Q: The target is a phosphohistidine phosphatase from Actinomycetes, and the binder is a nanobody.

Target sequence: MRDRQRRLVTVRHAKSDRTAEVADHDRPLAARGRREAPSAGRWLREHEGPVDLVRCSTAVRARETGELLLPELAAAARVEHEPRLYGADIGELLALVRELPDEDRTVLLIAHNPGLEELVTLLTGTSVELKTSGIAVLSAPGGWSDADAGWASLESHVTPRPSETS

Starting nanobody: DVQLVESGGGLVQPGGSLRLSCAASESISGIILLAWYRQGPGEQRELVAVITSSLSILYADSVKGRFTISRDNAKNMVYLLMSNLRPEDTAVYYCNRDLKEPWGQGTQVTVSS

A model of the two together, with the target as the first chain:
Amino acid sequence: MRDRQRRLVTVRHAKSDRTAEVADHDRPLAARGRREAPSAGRWLREHEGPVDLVRCSTAVRARETGELLLPELAAAARVEHEPRLYGADIGELLALVRELPDEDRTVLLIAHNPGLEELVTLLTGTSVELKTSGIAVLSAPGGWSDADAGWASLESHVTPRPSETS
Amino acid sequence: DVQLVESGGGLVQPGGSLRLSCAASESISGIILLAWYRQGPGEQRELVAVITSSLSILYADSVKGRFTISRDNAKNMVYLLMSNLRPEDTAVYYCNRDLKEPWGQGTQVTVSS
């Protein structure tokens, strides 16, 4: 286990159904998103391992991504749904990271762009394109309350897919 | 390979205002983070302000309420409007993209009575 390190795993929610006639917060996953979300969980099981805490946006598309992703993880994780992740900007995301409990060494955020891309770029100095179901894994030597520009290194950036890369 | 050139620094009295400019050699519309940093005498470089491609903004606590960052994607410019300047704001100010090296030459701001 990586001693004293913190690992922040970010996942952009899976592909949503833009044709649904509901409020944006309630927009569900599209069929493609439902097919793709489990692949993110399998990738995390195979490459990252156990997750201590999942913080998931309350948006339906994020919750559904979590419901499909979480059963694929190596072990059960504590899950918290966080309304502040819905449409969060970079400052709100940074504050949320700084609030994470010290005992949780690996934390998964399921949230939205552009905030997630911007957070990853701020924390690592490496710009990434996070597609739906895309994953960025960050590692930092310091605690969550120390999160700031350049606090972490980007360890992985992938877009898992069931049978093809799209 | 975007080159960023800072300008607009100078000598100003405490309480004064100054506007820094950062000219980009190429389009900035796709650059995720544009930022101002500063480095005072004998100090480490510190982040002053960030503006994202989605126009979200983050300020250092020391400058909140006094500084305003903006970006003009049509002109490929980043600005830092500094108001109510204090002697501790004296520094070389740098414009930067995505927090990456290399850093430009910067522009000197000196706040002195």
């Amino acid at each position: 286990m990586r001693d004293r390190q913190r690992r922040l795993v970010t996942v952009r929610h899976a592909k949503s159904d833009r044709t649904a006639e509901v409020a944006d917060h309630d927009r569900p996953l599209a069929a493609r998103g439902r097919r793709e979300a489990p692949s993110a969980g399998r990738w995390l099981r195979e490459h990252e391992g156990p997750v201590d805490l999942v913080r998931c946006s309350t948006a339906v598309r994020a919750r559904e991504t979590g419901e499909l992703l979480l059963p694929e993880l190596a072990a059960a994780a504590r899950v918290e749904h966080e309304p502040r992740l819905y449409g969060a900007d970079i400052g709100e995301l940074l504050a949320l990271v700084r609030e994470l409990p010290d005992e949780d060494r690996t934390v998964l955020l399921i949230a939205h762009n552009p905030g997630l891309e911007e957070l990853v770029t701020l924390l690592t100095g490496t710009s990434v394109e996070l597609k739906t179901s895309g994953i960025a894994v960050l590692s930092a030597p310091g605690g969550w309350s120390d999160a700031d520009a350049g606090w972490a290194s980007l360890e992985s950036h992938v877009t898992p897919r069931p049978s093809e890369t799209s | 390979d975007v080159q960023l050139v800072e300008s607009g620094g100078g000598l100003v009295q405490p309480g004064g205002s100054l506007r820094l400019s950062c000219a980009a050699s190429e389009s900035i519309s796709g650059i995720i983070l544009l930022a101002w940093y500063r480095q005072g005498p004998g100090e480490q470089r510190e982040l002053v302000a960030v503006i994202t491609s989605s126009l979200s903004i983050l300020y250092a606590d020391s400058v909140k309420g006094r500084f305003t960052i903006s970006r003009d994607n049509a002109k490929n410019m980043v600005y830092l409007l500094m108001s109510n300047l204090r002697p501790e704001d004296t520094a070389v100010y740098y414009c930067n993209r995505d927090l990456k090296e290399p850093w430009g030459q910067g522009t000197q701001v000196t706040v002195s009575s």

How does this design sit on the target?

A: All structures and binding effects here are computed, not measured. Numbering runs sequentially along each chain, without an antibody scheme.

The nanobody rests on a largely helical surface. In CDR1, I32 lies against target E118, T121 and S127, and L33 against target T121 and L122. In CDR2, T52 and S54 both hydrogen-bond to target E118 and touch target I90 and P114, respectively, while L58 meets target L94. In CDR3, D98 contacts target T121, and L99 reaches target L122, G125 and A149.

Q: What does T52E+L58F+D98E do?

A: Predicted binding is greatly reduced, and no reliable pose emerges. Binder E52 would put a negative charge beside target E118, a plausible conflict, but the three mutations cannot be judged separately.

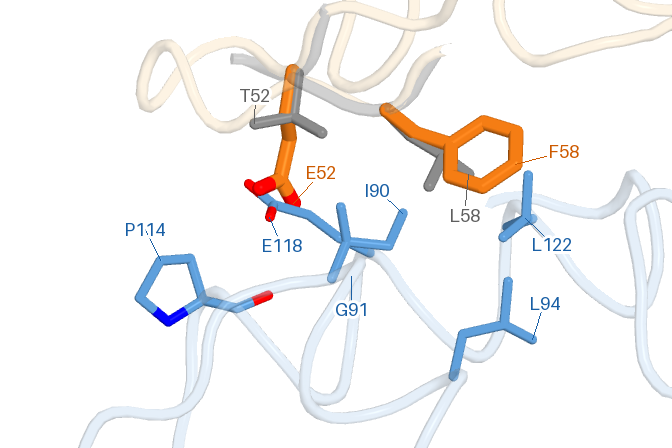
T52E and L58F are overlaid on the earlier pose near target I90, L94 and E118, with old side chains gray, new ones orange and target residues blue. In every panel, a dashed line is a polar contact in that particular model; the text follows the consensus of the predictions, so the two can differ.

Q: And L33F, in CDR1?

A: The modelled interaction gets much weaker. Phenylalanine still touches target T121 and L122, but binder I32 loses target T121. The ring may be too bulky to fit without disturbing its neighbour.

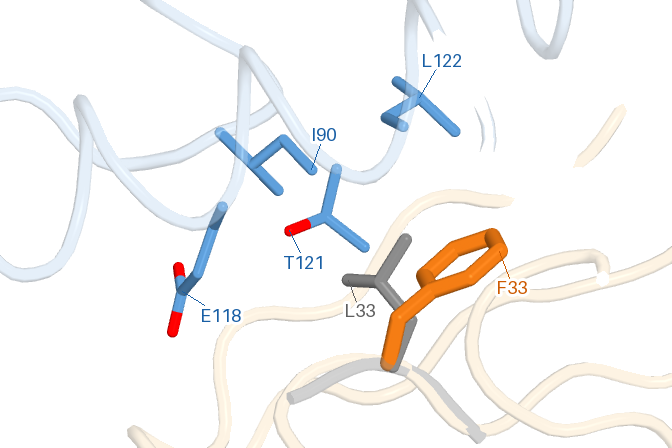
L33F is shown with target I90, E118, T121 and L122.

Q: What about S56G, in CDR2?

A: Predicted binding is essentially unchanged. Serine only grazes target D89, I90 and E118, and glycine just brushes I90. Binder S53 gains a hydrogen bond to target E118 and binder L58 reaches target L122, without evident benefit. The starting design stays.

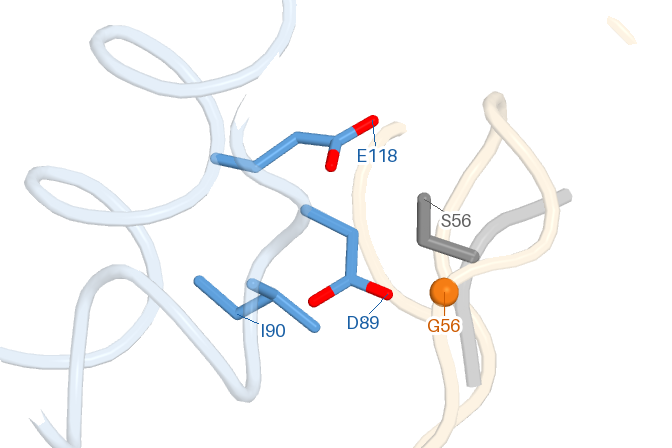
S56G is shown beside target D89, I90 and E118.

Q: How does T52S+L55R+D98N fare?

A: Predicted binding is improved, making this variant the best design so far. Binder S52 keeps the hydrogen bond to target E118 but releases target I90, which binder L33 now contacts. R55, like the leucine it replaces, has no lasting partner. Binder N98 keeps target T121, adds G125 and hydrogen-bonds to S127. Removing a negative charge and adding a positive one may suit this acidic surface, though no mutation earns the credit alone.

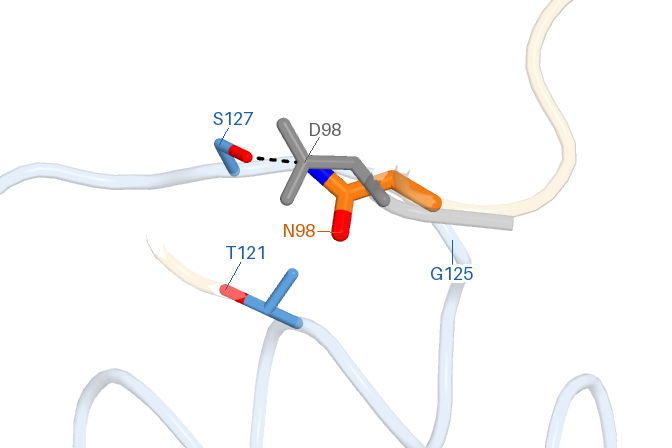
D98N is shown with target T121, G125 and S127.

Q: What happens when S56A is added?

A: The modelled interaction stays about as strong, so the mutation is not kept. Serine here touches target I90, whereas alanine touches target D89, and binder N98 loses target G125. Position 56 seems indifferent among these small residues.

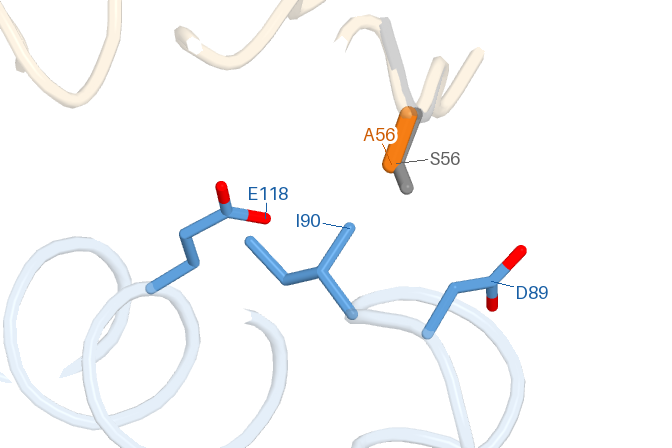
S56A is shown near target D89, I90 and E118.

Q: And L33V+S52N+S56N?

A: Predicted binding drops sharply, with no dependable placement of the nanobody. Valine shortens a side chain that spans target I90, T121 and L122, while N52 adds bulk beside target E118. Either could hurt, and a contribution from S56N cannot be excluded.

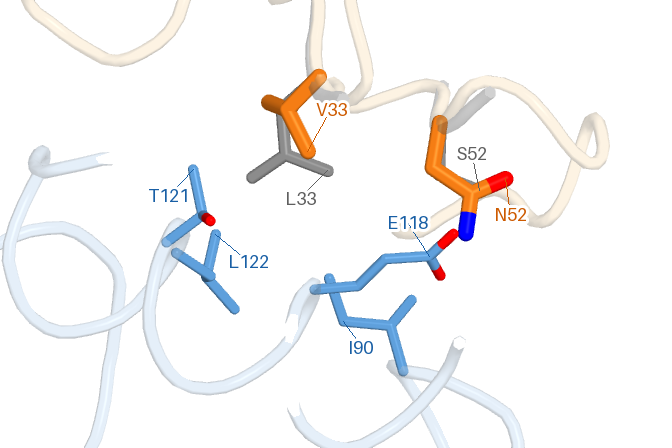
L33V and S52N are overlaid on the earlier pose with target I90, E118, T121 and L122.

Q: What does S53R do in CDR2?

A: The modelled interaction gets stronger, and R53 is carried forward. Serine scarcely reaches target E118, whereas arginine forms a salt bridge with target E117. Binder I32 also regains target S127. A long, positive side chain probably helps by reaching an acidic group that serine cannot.

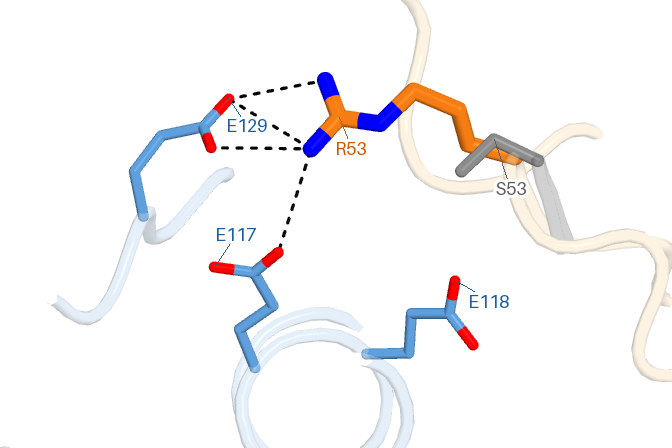
S53R is shown with target E117, E118 and E129.

Q: How about L58P?

A: Predicted binding is much reduced. Proline gives up leucine's hydrophobic contact with target L94. Binder S54 loses target P114 and its backbone hydrogen bond to target E118, and binder I32 loses target S127, suggesting that proline distorts the loop. New contacts, including a salt bridge from binder R55 to target D89, do not compensate.

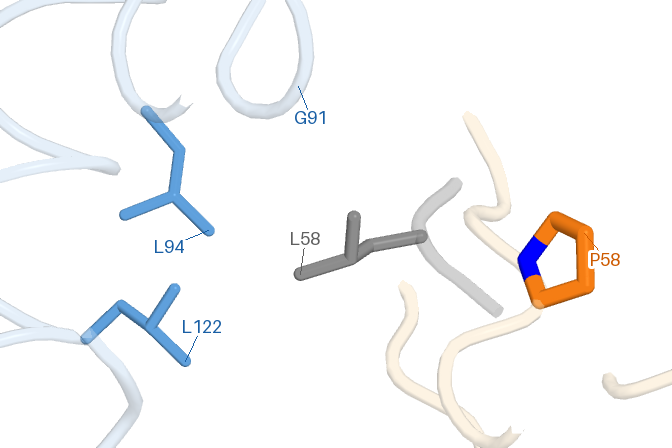
L58P is shown with target G91, L94 and L122.

Q: And S52P?

A: Predicted binding is about the same, so serine stays. Proline still rests against target E118 but lacks the hydrogen bond. Binder I32 trades target S127 for E129, and binder L33 trades target I90 for E118. Compactness may matter more at position 52 than the hydroxyl does.

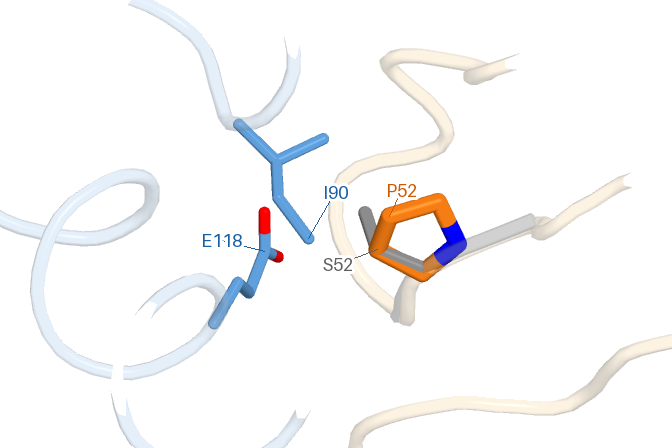
S52P is shown beside target I90 and E118.

Q: What comes of L33T?

A: The modelled interaction becomes far weaker. Leucine sits against target I90, T121 and L122, which the shorter, more polar threonine only skims. Binder V50 picks up target L122, but this patch appears to need leucine's nonpolar reach.

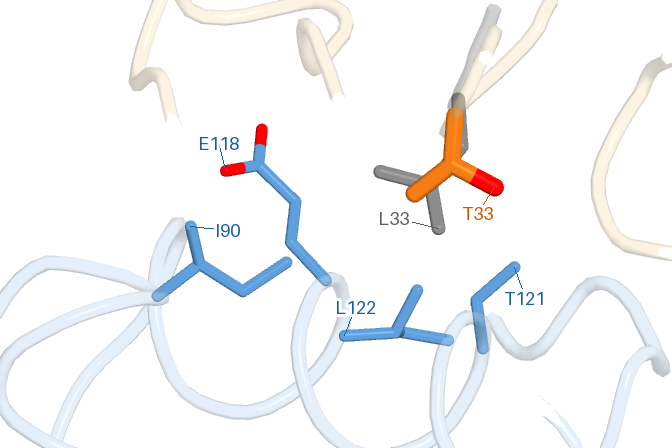
L33T is shown among target I90, E118, T121 and L122.

Q: What about I32H+S52K+S56H?

A: Predicted binding falls steeply, and the pose becomes uncertain. The variant replaces the isoleucine lying against target E118, T121 and S127 and enlarges two serines. Lysine could in principle pair with target E118, but position 52 may lack the room. The individual effects are unresolved.

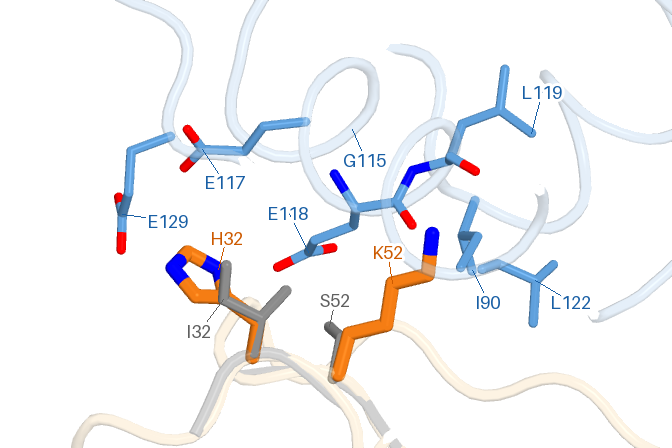
I32H and S52K are overlaid on the earlier pose near target I90, E117, E118 and E129.

Q: How does S54M compare with the best design so far?

A: Its modelled interaction is weaker. Methionine keeps the contact with target P114 but loses both hydrogen bonds to target E118, and the salt bridge from binder R53 to target E117 disappears too. Serine's small size and hydroxyl likely hold this stretch of CDR2 in place.

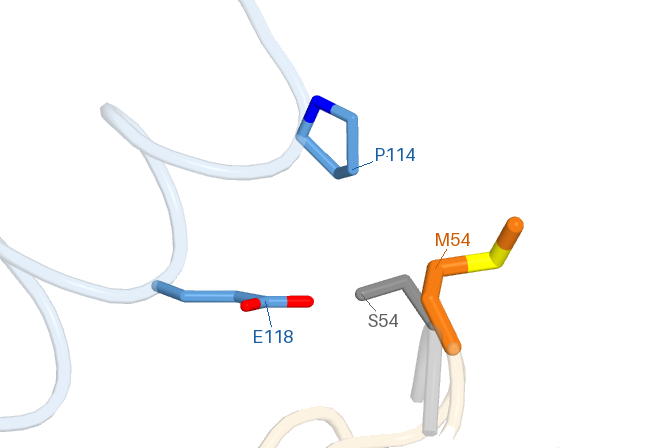
S54M is shown with target P114 and E118.

Q: And L99G, in CDR3?

A: Predicted binding improves, and this becomes the best design so far. By now leucine touches only target A149, and glycine makes no persistent contact. However, neighbouring binder K100 settles against target G125 and hydrogen-bonds to its backbone. Glycine's flexibility or lack of bulk may allow that approach.

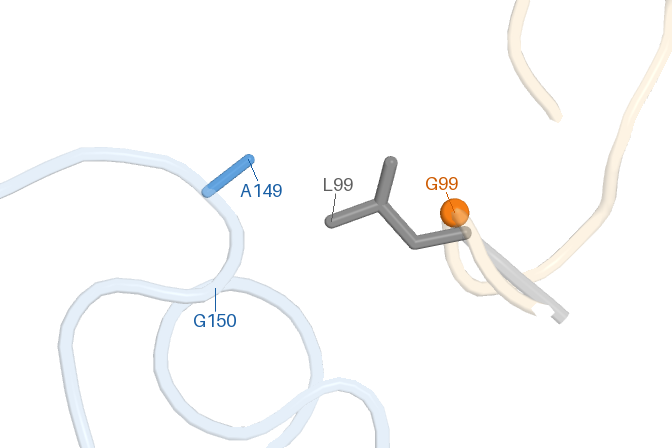
L99G is shown near target A149 and G150.

Q: What does S52N do by itself?

A: Predicted binding is greatly reduced. Serine fits against target E118 and hydrogen-bonds to it, while asparagine yields no trustworthy pose. Since asparagine can also donate hydrogen bonds, size or shape is the likelier problem.

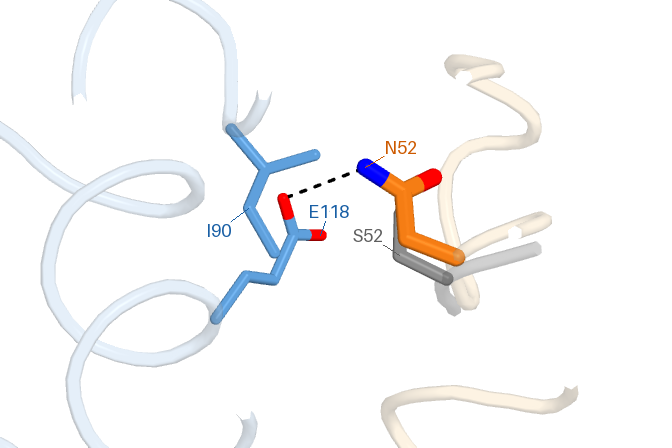
S52N is shown with target I90 and E118.

Q: And L33N+S56R+N98H?

A: The modelled interaction gets far weaker, leaving no settled pose to inspect. Binder N33 would put a polar amide against target I90 and L122, consistent with the loss from L33T. Replacing the lightly engaged binder S56, or binder N98 beside target G125, may also contribute.

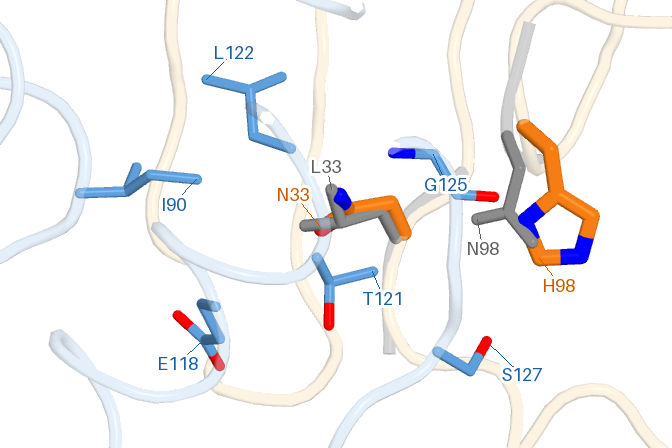
N98H and L33N are overlaid on the earlier pose with target I90, T121, L122, G125 and S127.

Q: Which design comes out best overall?

A: The one carrying T52S+S53R+L55R+D98N+L99G. Its predicted binding is much improved over the start, and its interface is modelled with confidence. Binder R53 now forms salt bridges with both target E117 and E129, while binder N98 retains only its contact with target G125.

Final sequence: DVQLVESGGGLVQPGGSLRLSCAASESISGIILLAWYRQGPGEQRELVAVISRSRSILYADSVKGRFTISRDNAKNMVYLLMSNLRPEDTAVYYCNRNGKEPWGQGTQVTVSS

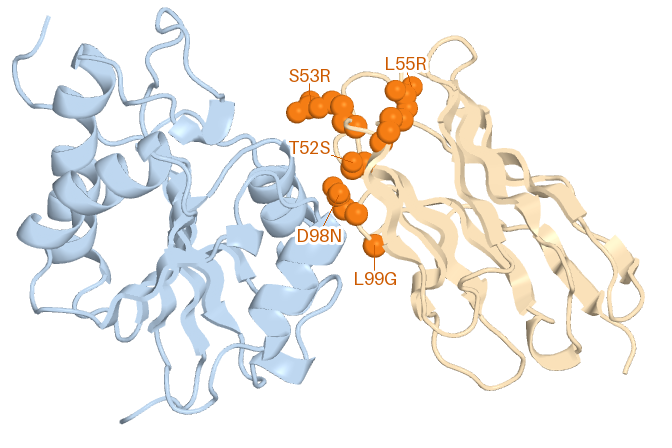
The whole final complex is shown with the target pale blue, the binder pale orange and side chains that differ from the start as orange spheres.

Q: What does this target want from a binder?

A: The predictions favor leucine at binder position 33 against target I90, T121 and L122, and at 58 against target L94. Binder I32 adds packing, though it is never changed alone. Around target E118, they favor a compact residue at binder 52 and a hydrogen-bonding serine at 54, with arginine at 53 reaching the nearby glutamates. In CDR3, they favor glycine at 99, with N98 and K100 meeting target G125. Binder position 56 tolerates small residues.

They disfavor an aromatic or short polar side chain at 33, asparagine and probably larger residues at 52, methionine at 54, and proline at 58.